User: What is the target, and where does the minibinder sit?

Advisor: It is a GSKIP domain-containing protein from Ceratobasidiaceae. The site spans a largely hydrophobic face of its C-terminal helix and an acidic patch involving its N-terminal helix. All structures and binding effects here are predicted by computation, not measured experimentally.

User: The target sequence is: MDPPSLENELVLSLKELSYGVKSSQVLTNGPLAGSKGAPPMATIVMPDDVGITVQVSEKGWQVCDPISHVAAPRRFETLDDLLTEYNAEYAKQRQDALMQKLLAVAAEREPIE

The starting binder is: MSKDEEIEEVVEEIRSAGYPELIEPLLLIAERVRRGDKVRVRAIRRGASLLSFSLVFRMGDKEATIYRLSRKLMELLLKFIKVISQ

Computed backbone of the complex, before any changes:
């Protein structure tokens, strides 16, 4: 089975983290738009209204300068880890989301009324 | 090493990795397994980057998928389920 494209990984990650951000937008017209091999990029508005620009490549996720789109050298395995590092409110929401998923698995069958 | 000691060791690894919020629900799963319930977990590799994973947890009629796990967290969760199920 072929893995999905990096563009699809970007889109799916943005969709799945929507619980923890105000908005996001895939960038289609940055300084590197149309360049061969340019990594997919997006802007994300965090719950505290701080904007962050990110890219994804086969080497992971990186923060990018919002204007030049130059990537910072630090890489993260997941977009969630990146956002957790840069935004405490996102970190709290991620923690709650993970906990709630496991609590749902652990839930006992409801009693008969 | 006893089963209880192995569980505590994995719990401490999860806490040290920065996920203390997962300990309570994981211990609830462990208690249900101790009472005879079966838990299943399945790993699915995700994404073109090959850096993230999803785990599908199932116990009885409950199922949840946890997306976008790092390798470290994925491995710790699998280790926990293995220890409680042995």

The first trial is Tyr19Phe/Ile29Asp/Leu51Ala/Arg68Lys. On the target, Tyr19 of the binder touches Leu98, its Ile29 meets Val105 and Ala106, its Leu51 meets Glu77, and its Arg68 pairs with Glu16 and Asp80. What happens?

Advisor: It ranks far worse, with no reliable placement on the target. Putting aspartate against a hydrophobic surface is a plausible cause, though no replacement is isolated. The start remains the working design.

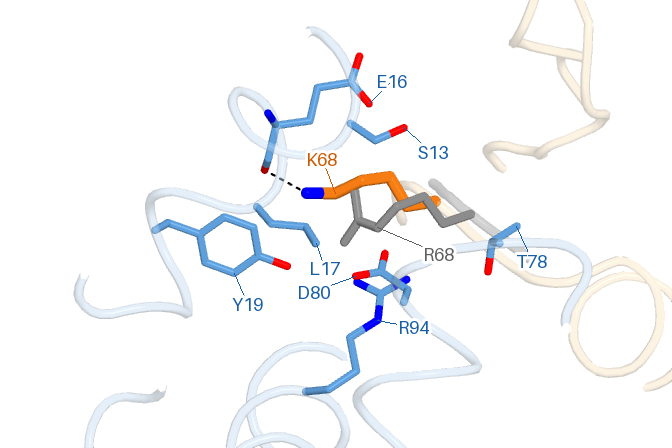
Arg68Lys near target Glu16 and Asp80, with the old side chain gray, the new one orange and target residues blue. Dashes in these pictures mark polar contacts in a single prediction; some don't hold up in repeat predictions, and the text doesn't count them.

User: And Ser70Glu? This loop serine rests against target Glu77.

Advisor: Predicted binding is weaker. The glutamate lies near target Glu77 and Asp81, which probably repel it, and binder Ser49 loses a hydrogen bond to target Glu9.

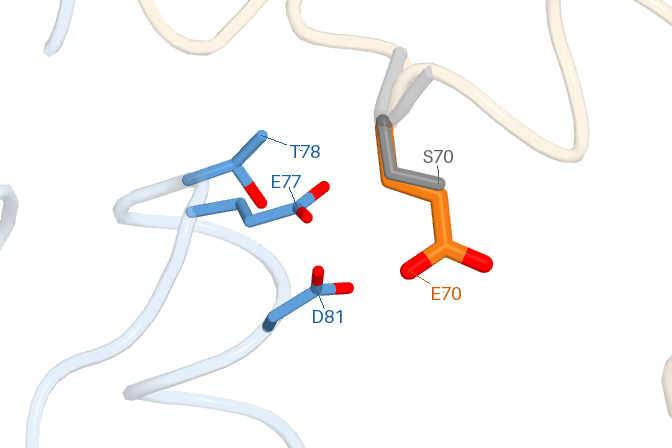
Ser70Glu beside target Glu77, Thr78 and Asp81.

User: What about Glu21Lys/Lys62Arg? Glu21, in the binder's second helix, touches target Gln95; Lys62, in its third strand, touches target Val105.

Advisor: This ranks better and becomes the working design. The binder shifts, and Lys21 forms a salt bridge with target Asp96, a backbone hydrogen bond to Gln95 and a contact with Met99. Binder Arg62 only grazes target Glu108. The charge reversal near Asp96 seems the likelier contributor, but neither replacement is tested alone.

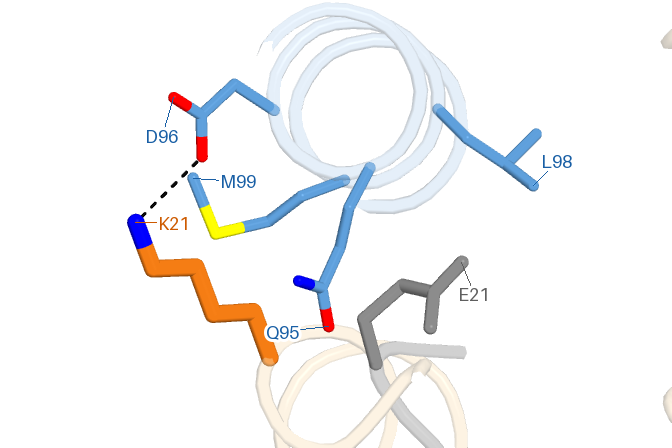
Glu21Lys with target Gln95, Asp96 and Met99.

User: Next is Ile29Met/Arg32Ile, in the second helix. Ile29 now contacts target Leu102, Val105 and Ala106; Arg32 bonds to the backbone of target Ala106 and pairs with Glu108.

Advisor: The predicted effect is negative. Met29 keeps the same partners, while Ile32 retains only packing against target Ala106. Losing arginine's hydrogen bond and salt bridge is the likely cost.

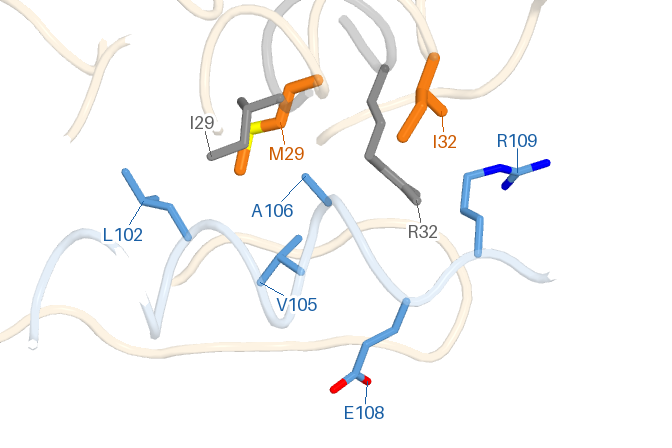
Ile29Met/Arg32Ile with target Leu102, Val105, Ala106 and Glu108.

User: How does Tyr67His fare? This third-strand tyrosine just brushes target Glu16.

Advisor: It is predicted to be beneficial and joins the working design. His67 lies against target Glu16 and makes a backbone hydrogen bond to Arg94, while binder Arg35 regains a salt bridge with target Glu108. The smaller ring may let the strand settle closer.

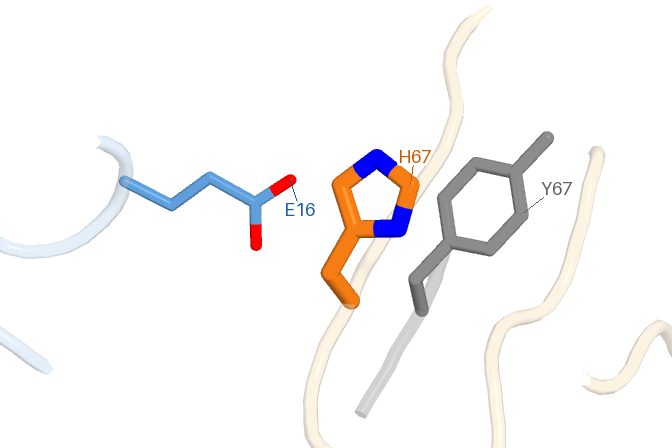
Tyr67His beside target Glu16.

User: And Ala48Pro/Leu51Pro, in a binder loop? Ala48 touches target Ser5 and Leu6, and its backbone bonds to target Glu9; Leu51 touches target Lys59 and Glu77.

Advisor: The pair ranks worse. Pro48 meets target Pro3 instead, Pro51 has no lasting partner, and binder Arg68 loses its salt bridge to target Asp80. Proline restricts the backbone and lacks an amide hydrogen, which may disturb this loop's fit.

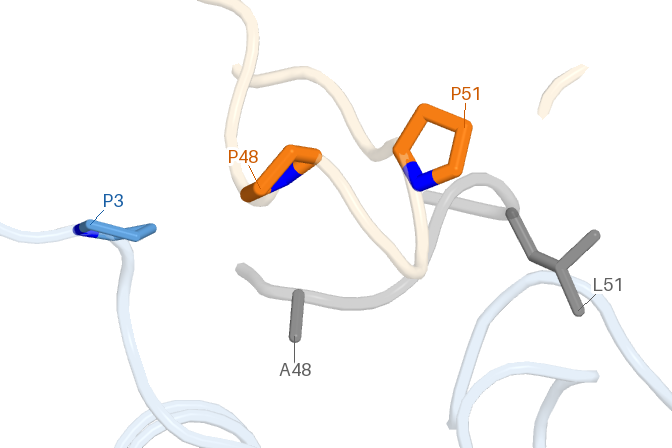
Ala48Pro/Leu51Pro with target Pro3, the old binder overlaid on the new pose.

User: What of Leu51Phe/Ser70Arg? Leu51 contacts target Lys59 and Glu77, while Ser70 skims target Glu77, Thr78 and Asp81.

Advisor: By the model, this variant is less likely to bind. Phe51 keeps only target Glu77, and Arg70 gains a salt bridge with target Asp81. That looks favorable, so the contacts do not readily explain the decline.

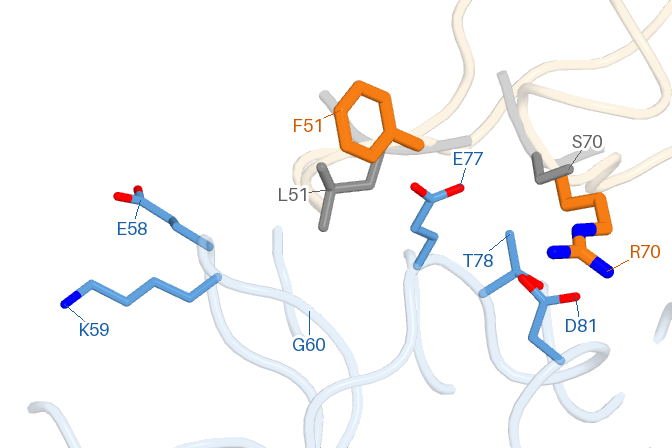
Leu51Phe/Ser70Arg with target Lys59, Glu77 and Asp81.

User: Consider Leu22Ser/Arg32Lys. In the second helix, Leu22 sits among target Leu98, Met99 and Leu102; Arg32 bonds to the target backbone at Ala106 and Ala107 and touches Glu108.

Advisor: Predicted binding is far weaker. Neither new residue holds a contact, the binder moves, and its Lys21 parts from target Asp96. Serine probably cannot fill the hydrophobic patch, and lysine may not reproduce arginine's hydrogen bonding.

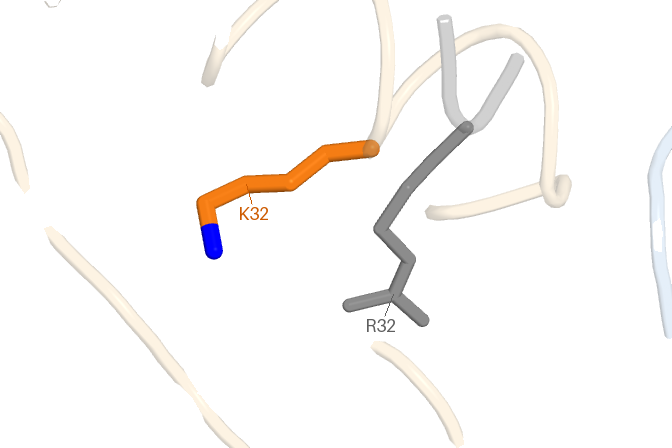
Arg32Lys, with the old binder overlaid on the new pose.

User: And Ser49Glu? This loop serine's backbone bonds to target Glu9.

Advisor: It is predicted to be neutral and is not kept. Glu49 touches target Leu6 and Glu58, and binder Arg46 gains a salt bridge to target Glu9, but binder Ala48 loses its contacts. Gains and losses may cancel.

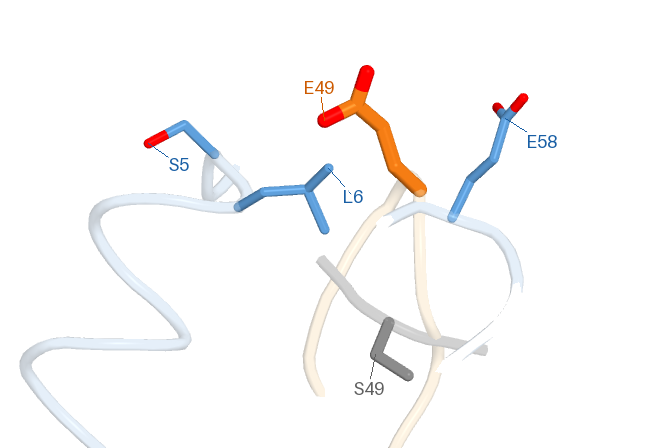
Ser49Glu with target Ser5, Leu6 and Glu58, the old binder overlaid on the new pose.

User: What about Glu9Lys/Ile29Met/Gly47Ser/Ser49Glu? The binder's own Glu9, in its first helix, has no regular target partner. Ile29 touches target Val105 and Ala106; Gly47 grazes target Glu9, to which Ser49 bonds.

Advisor: Predicted binding is stronger, making this the working design. Lys9 stays off the interface and Ser47 stays marginal. Met29 adds target Leu102, Glu49 hydrogen-bonds to target Ser5 and touches Leu6, and binder Arg46 pairs with target Glu9. The gain may be collective, since Ser49Glu alone is neutral.

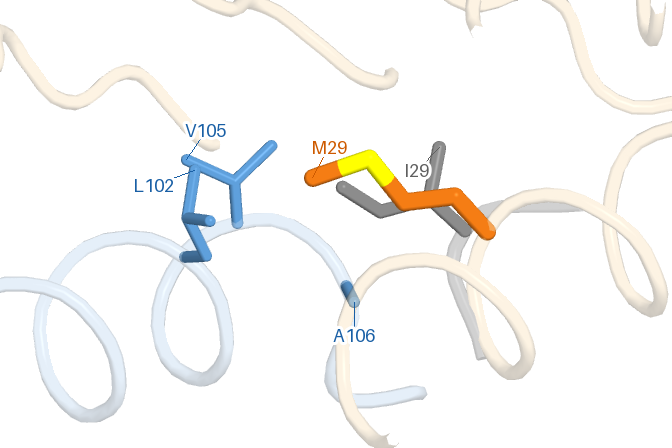
Ile29Met with target Leu102, Val105 and Ala106.

User: Next is Leu22Ala/Arg32Phe/Arg35Ser/Phe57Ala. Leu22 and the second strand's Phe57 both contact target Leu102, Arg32 bonds to the target backbone from Val105 to Ala107, and Arg35 pairs with target Glu108.

Advisor: The predicted effect is strongly negative, and no dependable complex emerges. Removing hydrophobic bulk and polar anchors together probably leaves too little to hold the target helix.

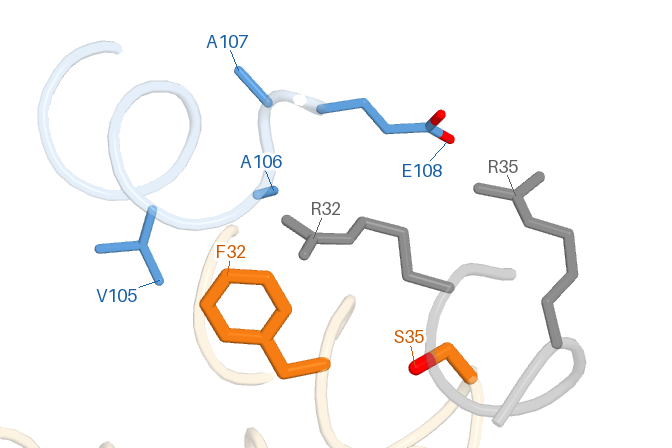
Arg32Phe/Arg35Ser overlaid on the earlier pose, with target Val105 through Glu108.

User: And Ala48Pro alone? Ala48 now has no persistent target contact.

Advisor: It ranks about the same, so alanine stays. Pro48 has no partner either. Proline is probably tolerated because this position's backbone hydrogen bond is already gone.

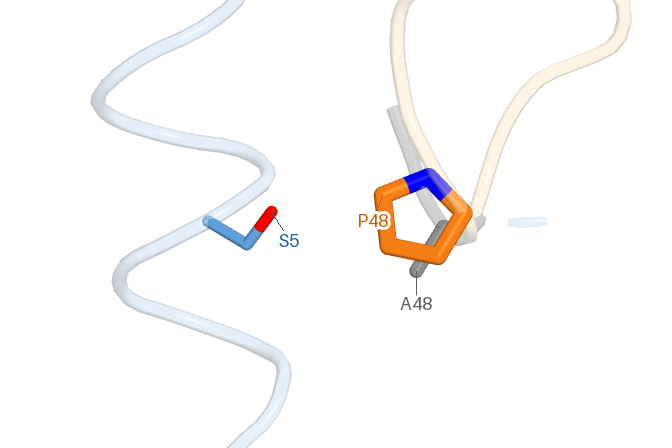
Ala48Pro near target Ser5.

User: How about Leu22Arg/Ser52Tyr/Ile66Gln/Leu69Asp? Leu22 contacts target Leu98, Met99 and Leu102, and third-strand Ile66 meets target Leu98 and Lys101. Ser52 and Leu69 make only glancing contacts, including target Thr78.

Advisor: This ranks far worse, and its placement is uncertain. Charged and polar groups facing the hydrophobic surface around target Leu98 would be costly to bury, a likely explanation.

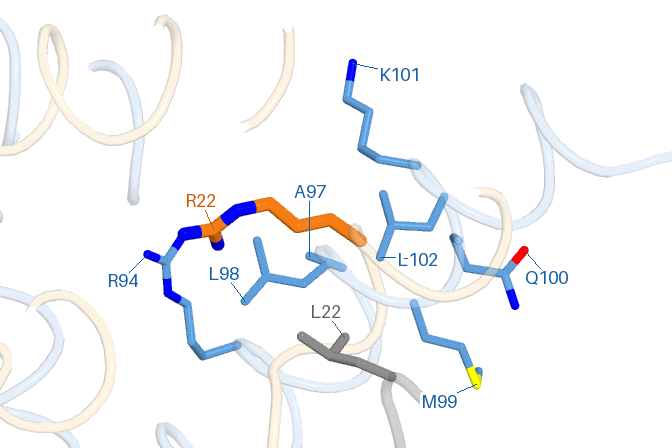
Leu22Arg overlaid on the earlier pose, with target Leu98, Met99 and Leu102.

User: And Arg46Pro/Ala64Gly? Loop residue Arg46 bridges target Glu9 and Glu16 and touches Leu12; third-strand Ala64 touches target Lys101.

Advisor: It is predicted to be strongly deleterious. Pro46 loses hold of the target, Gly64 merely brushes target Val105, and binder Met29 leaves target Leu102 and Val105. The lost salt bridges probably matter, although glycine may also loosen the strand.

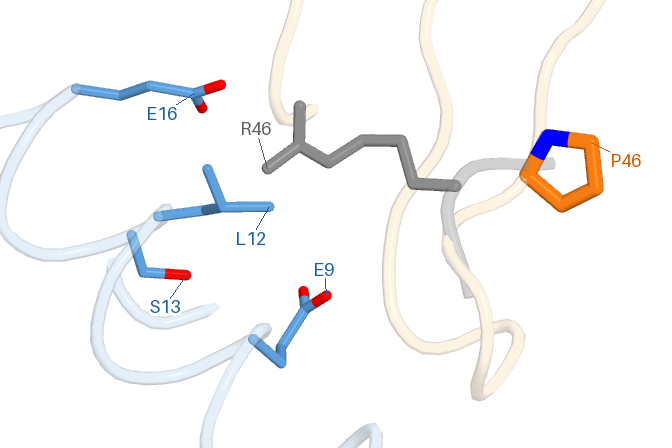
Arg46Pro with target Glu9, Leu12 and Glu16.

User: What does Met29Ile do? Met29 lies against target Leu102, Val105 and Ala106.

Advisor: Predicted binding is essentially unchanged, and methionine stays. Ile29 gives up target Leu102, which binder Ile66 picks up. Either hydrophobic residue seems adequate, so methionine alone is unlikely to explain the earlier gain, or the decline alongside Arg32Ile.

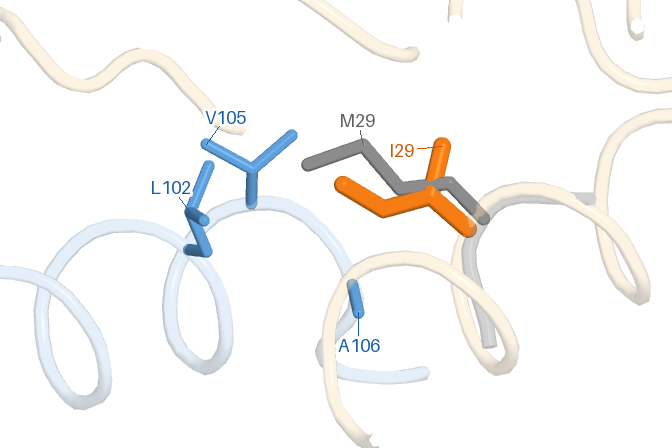
Met29Ile with target Leu102, Val105 and Ala106.

User: Consider Lys21Val/Pro25Phe/Asp61Leu/Leu69Met. Lys21 pairs with target Asp96, and loop residue Asp61 with target Arg109. Second-helix Pro25 meets target Met99, Leu102 and Leu103, while Leu69 skims target Leu98.

Advisor: By the model, it is far less likely to bind, with no trustworthy pose. The replacements remove salt-bridging charges, and phenylalanine may crowd the helices, but these effects cannot be separated.

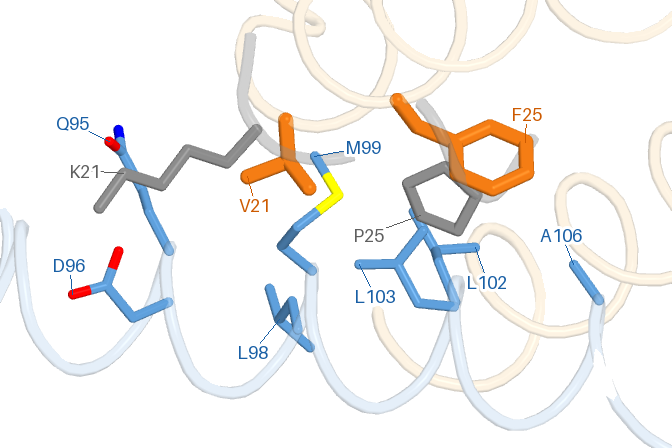
Lys21Val/Pro25Phe with target Asp96, Met99, Leu102 and Leu103.

User: And Leu22Thr/Met29Leu/Ala64Trp/Ser70Arg? Leu22 and Met29 share target Leu102, Ala64 touches target Lys101, and Ser70 grazes target Asp81.

Advisor: Predicted binding is much weaker, and the binder finds no convincing position. Threonine may underfill the leucine's space, and tryptophan may not fit the alanine's.

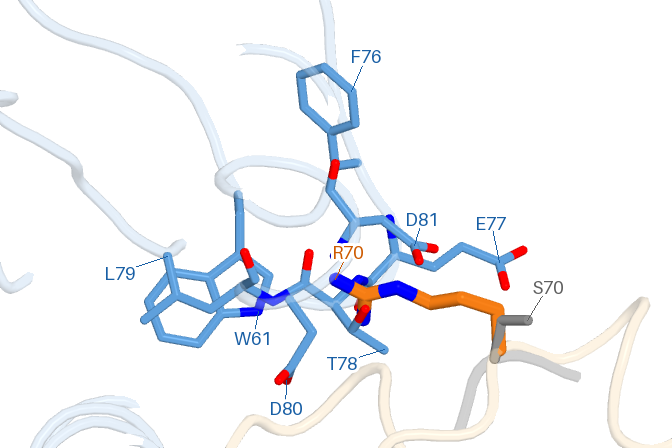
Ser70Arg overlaid on the earlier pose, with target Glu77, Thr78 and Asp81.

User: What about Arg46Lys/Glu49Met/Phe57Met/Glu63Ala? Arg46 pairs with target Glu9 and Glu16, Glu49 bonds to target Ser5, Phe57 covers target Leu102 and Val105, and third-strand Glu63 brushes that valine.

Advisor: It ranks far worse, leaving the bound arrangement unresolved. Lysine may span the glutamates less well than arginine, and methionine may not substitute for the aromatic ring, though neither is isolated.

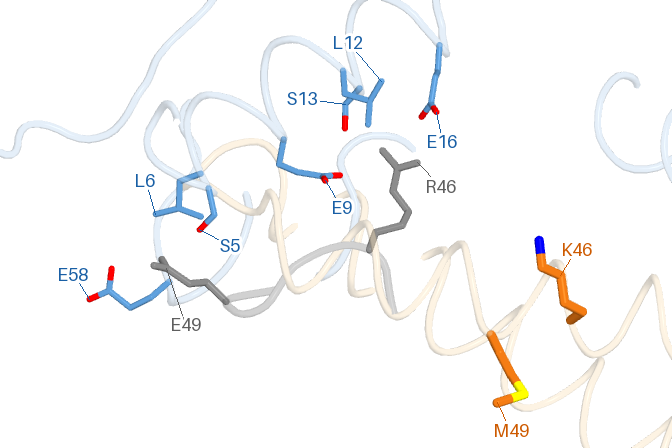
Arg46Lys/Glu49Met overlaid on the earlier pose, with target Ser5, Glu9 and Glu16.

User: Which design is best overall?

Advisor: The one carrying Glu9Lys/Glu21Lys/Ile29Met/Gly47Ser/Ser49Glu/Lys62Arg/Tyr67His. It ranks far better than the start, with a confidently predicted interface.

Its sequence is: MSKDEEIEKVVEEIRSAGYPKLIEPLLLMAERVRRGDKVRVRAIRRSAELLSFSLVFRMGDREATIHRLSRKLMELLLKFIKVISQ

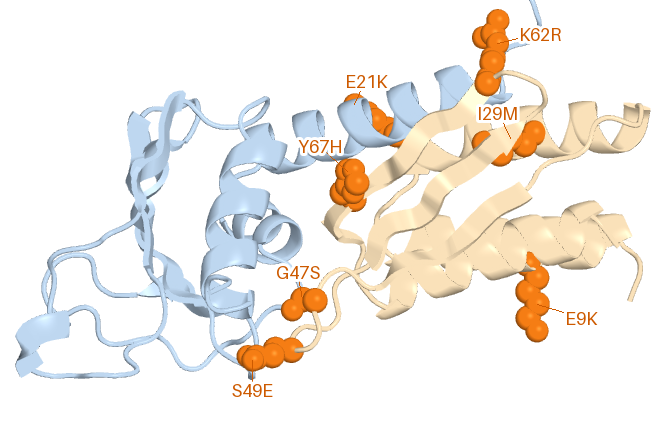
The final complex, with the target pale blue, the binder pale orange and side chains that differ from the start as orange spheres.

User: What does this target want from a binder?

Advisor: The predictions favor hydrophobic cover for target Leu98, Met99, Leu102 and Val105, supplied by binder Leu22, Pro25, Leu26, Phe57, Ile66 and either methionine or isoleucine at 29.

Around that core, they favor well-placed positive charges: binder Lys21 by target Asp96, binder Arg35 by target Glu108, and binder Arg46 and Arg68 by target Glu9, Glu16 and Asp80. Binder Arg32 caps the target helix through hydrogen bonds to its backbone. Histidine at binder position 67 is the only gain isolated to one replacement; most other preferences are inferred from contacts and combined changes.

They argue against glutamate at binder position 70, and neither variant with arginine there improves. They also suggest avoiding small or polar residues at 22, bulky ones at 25 or 64, and proline where the loop grips the target.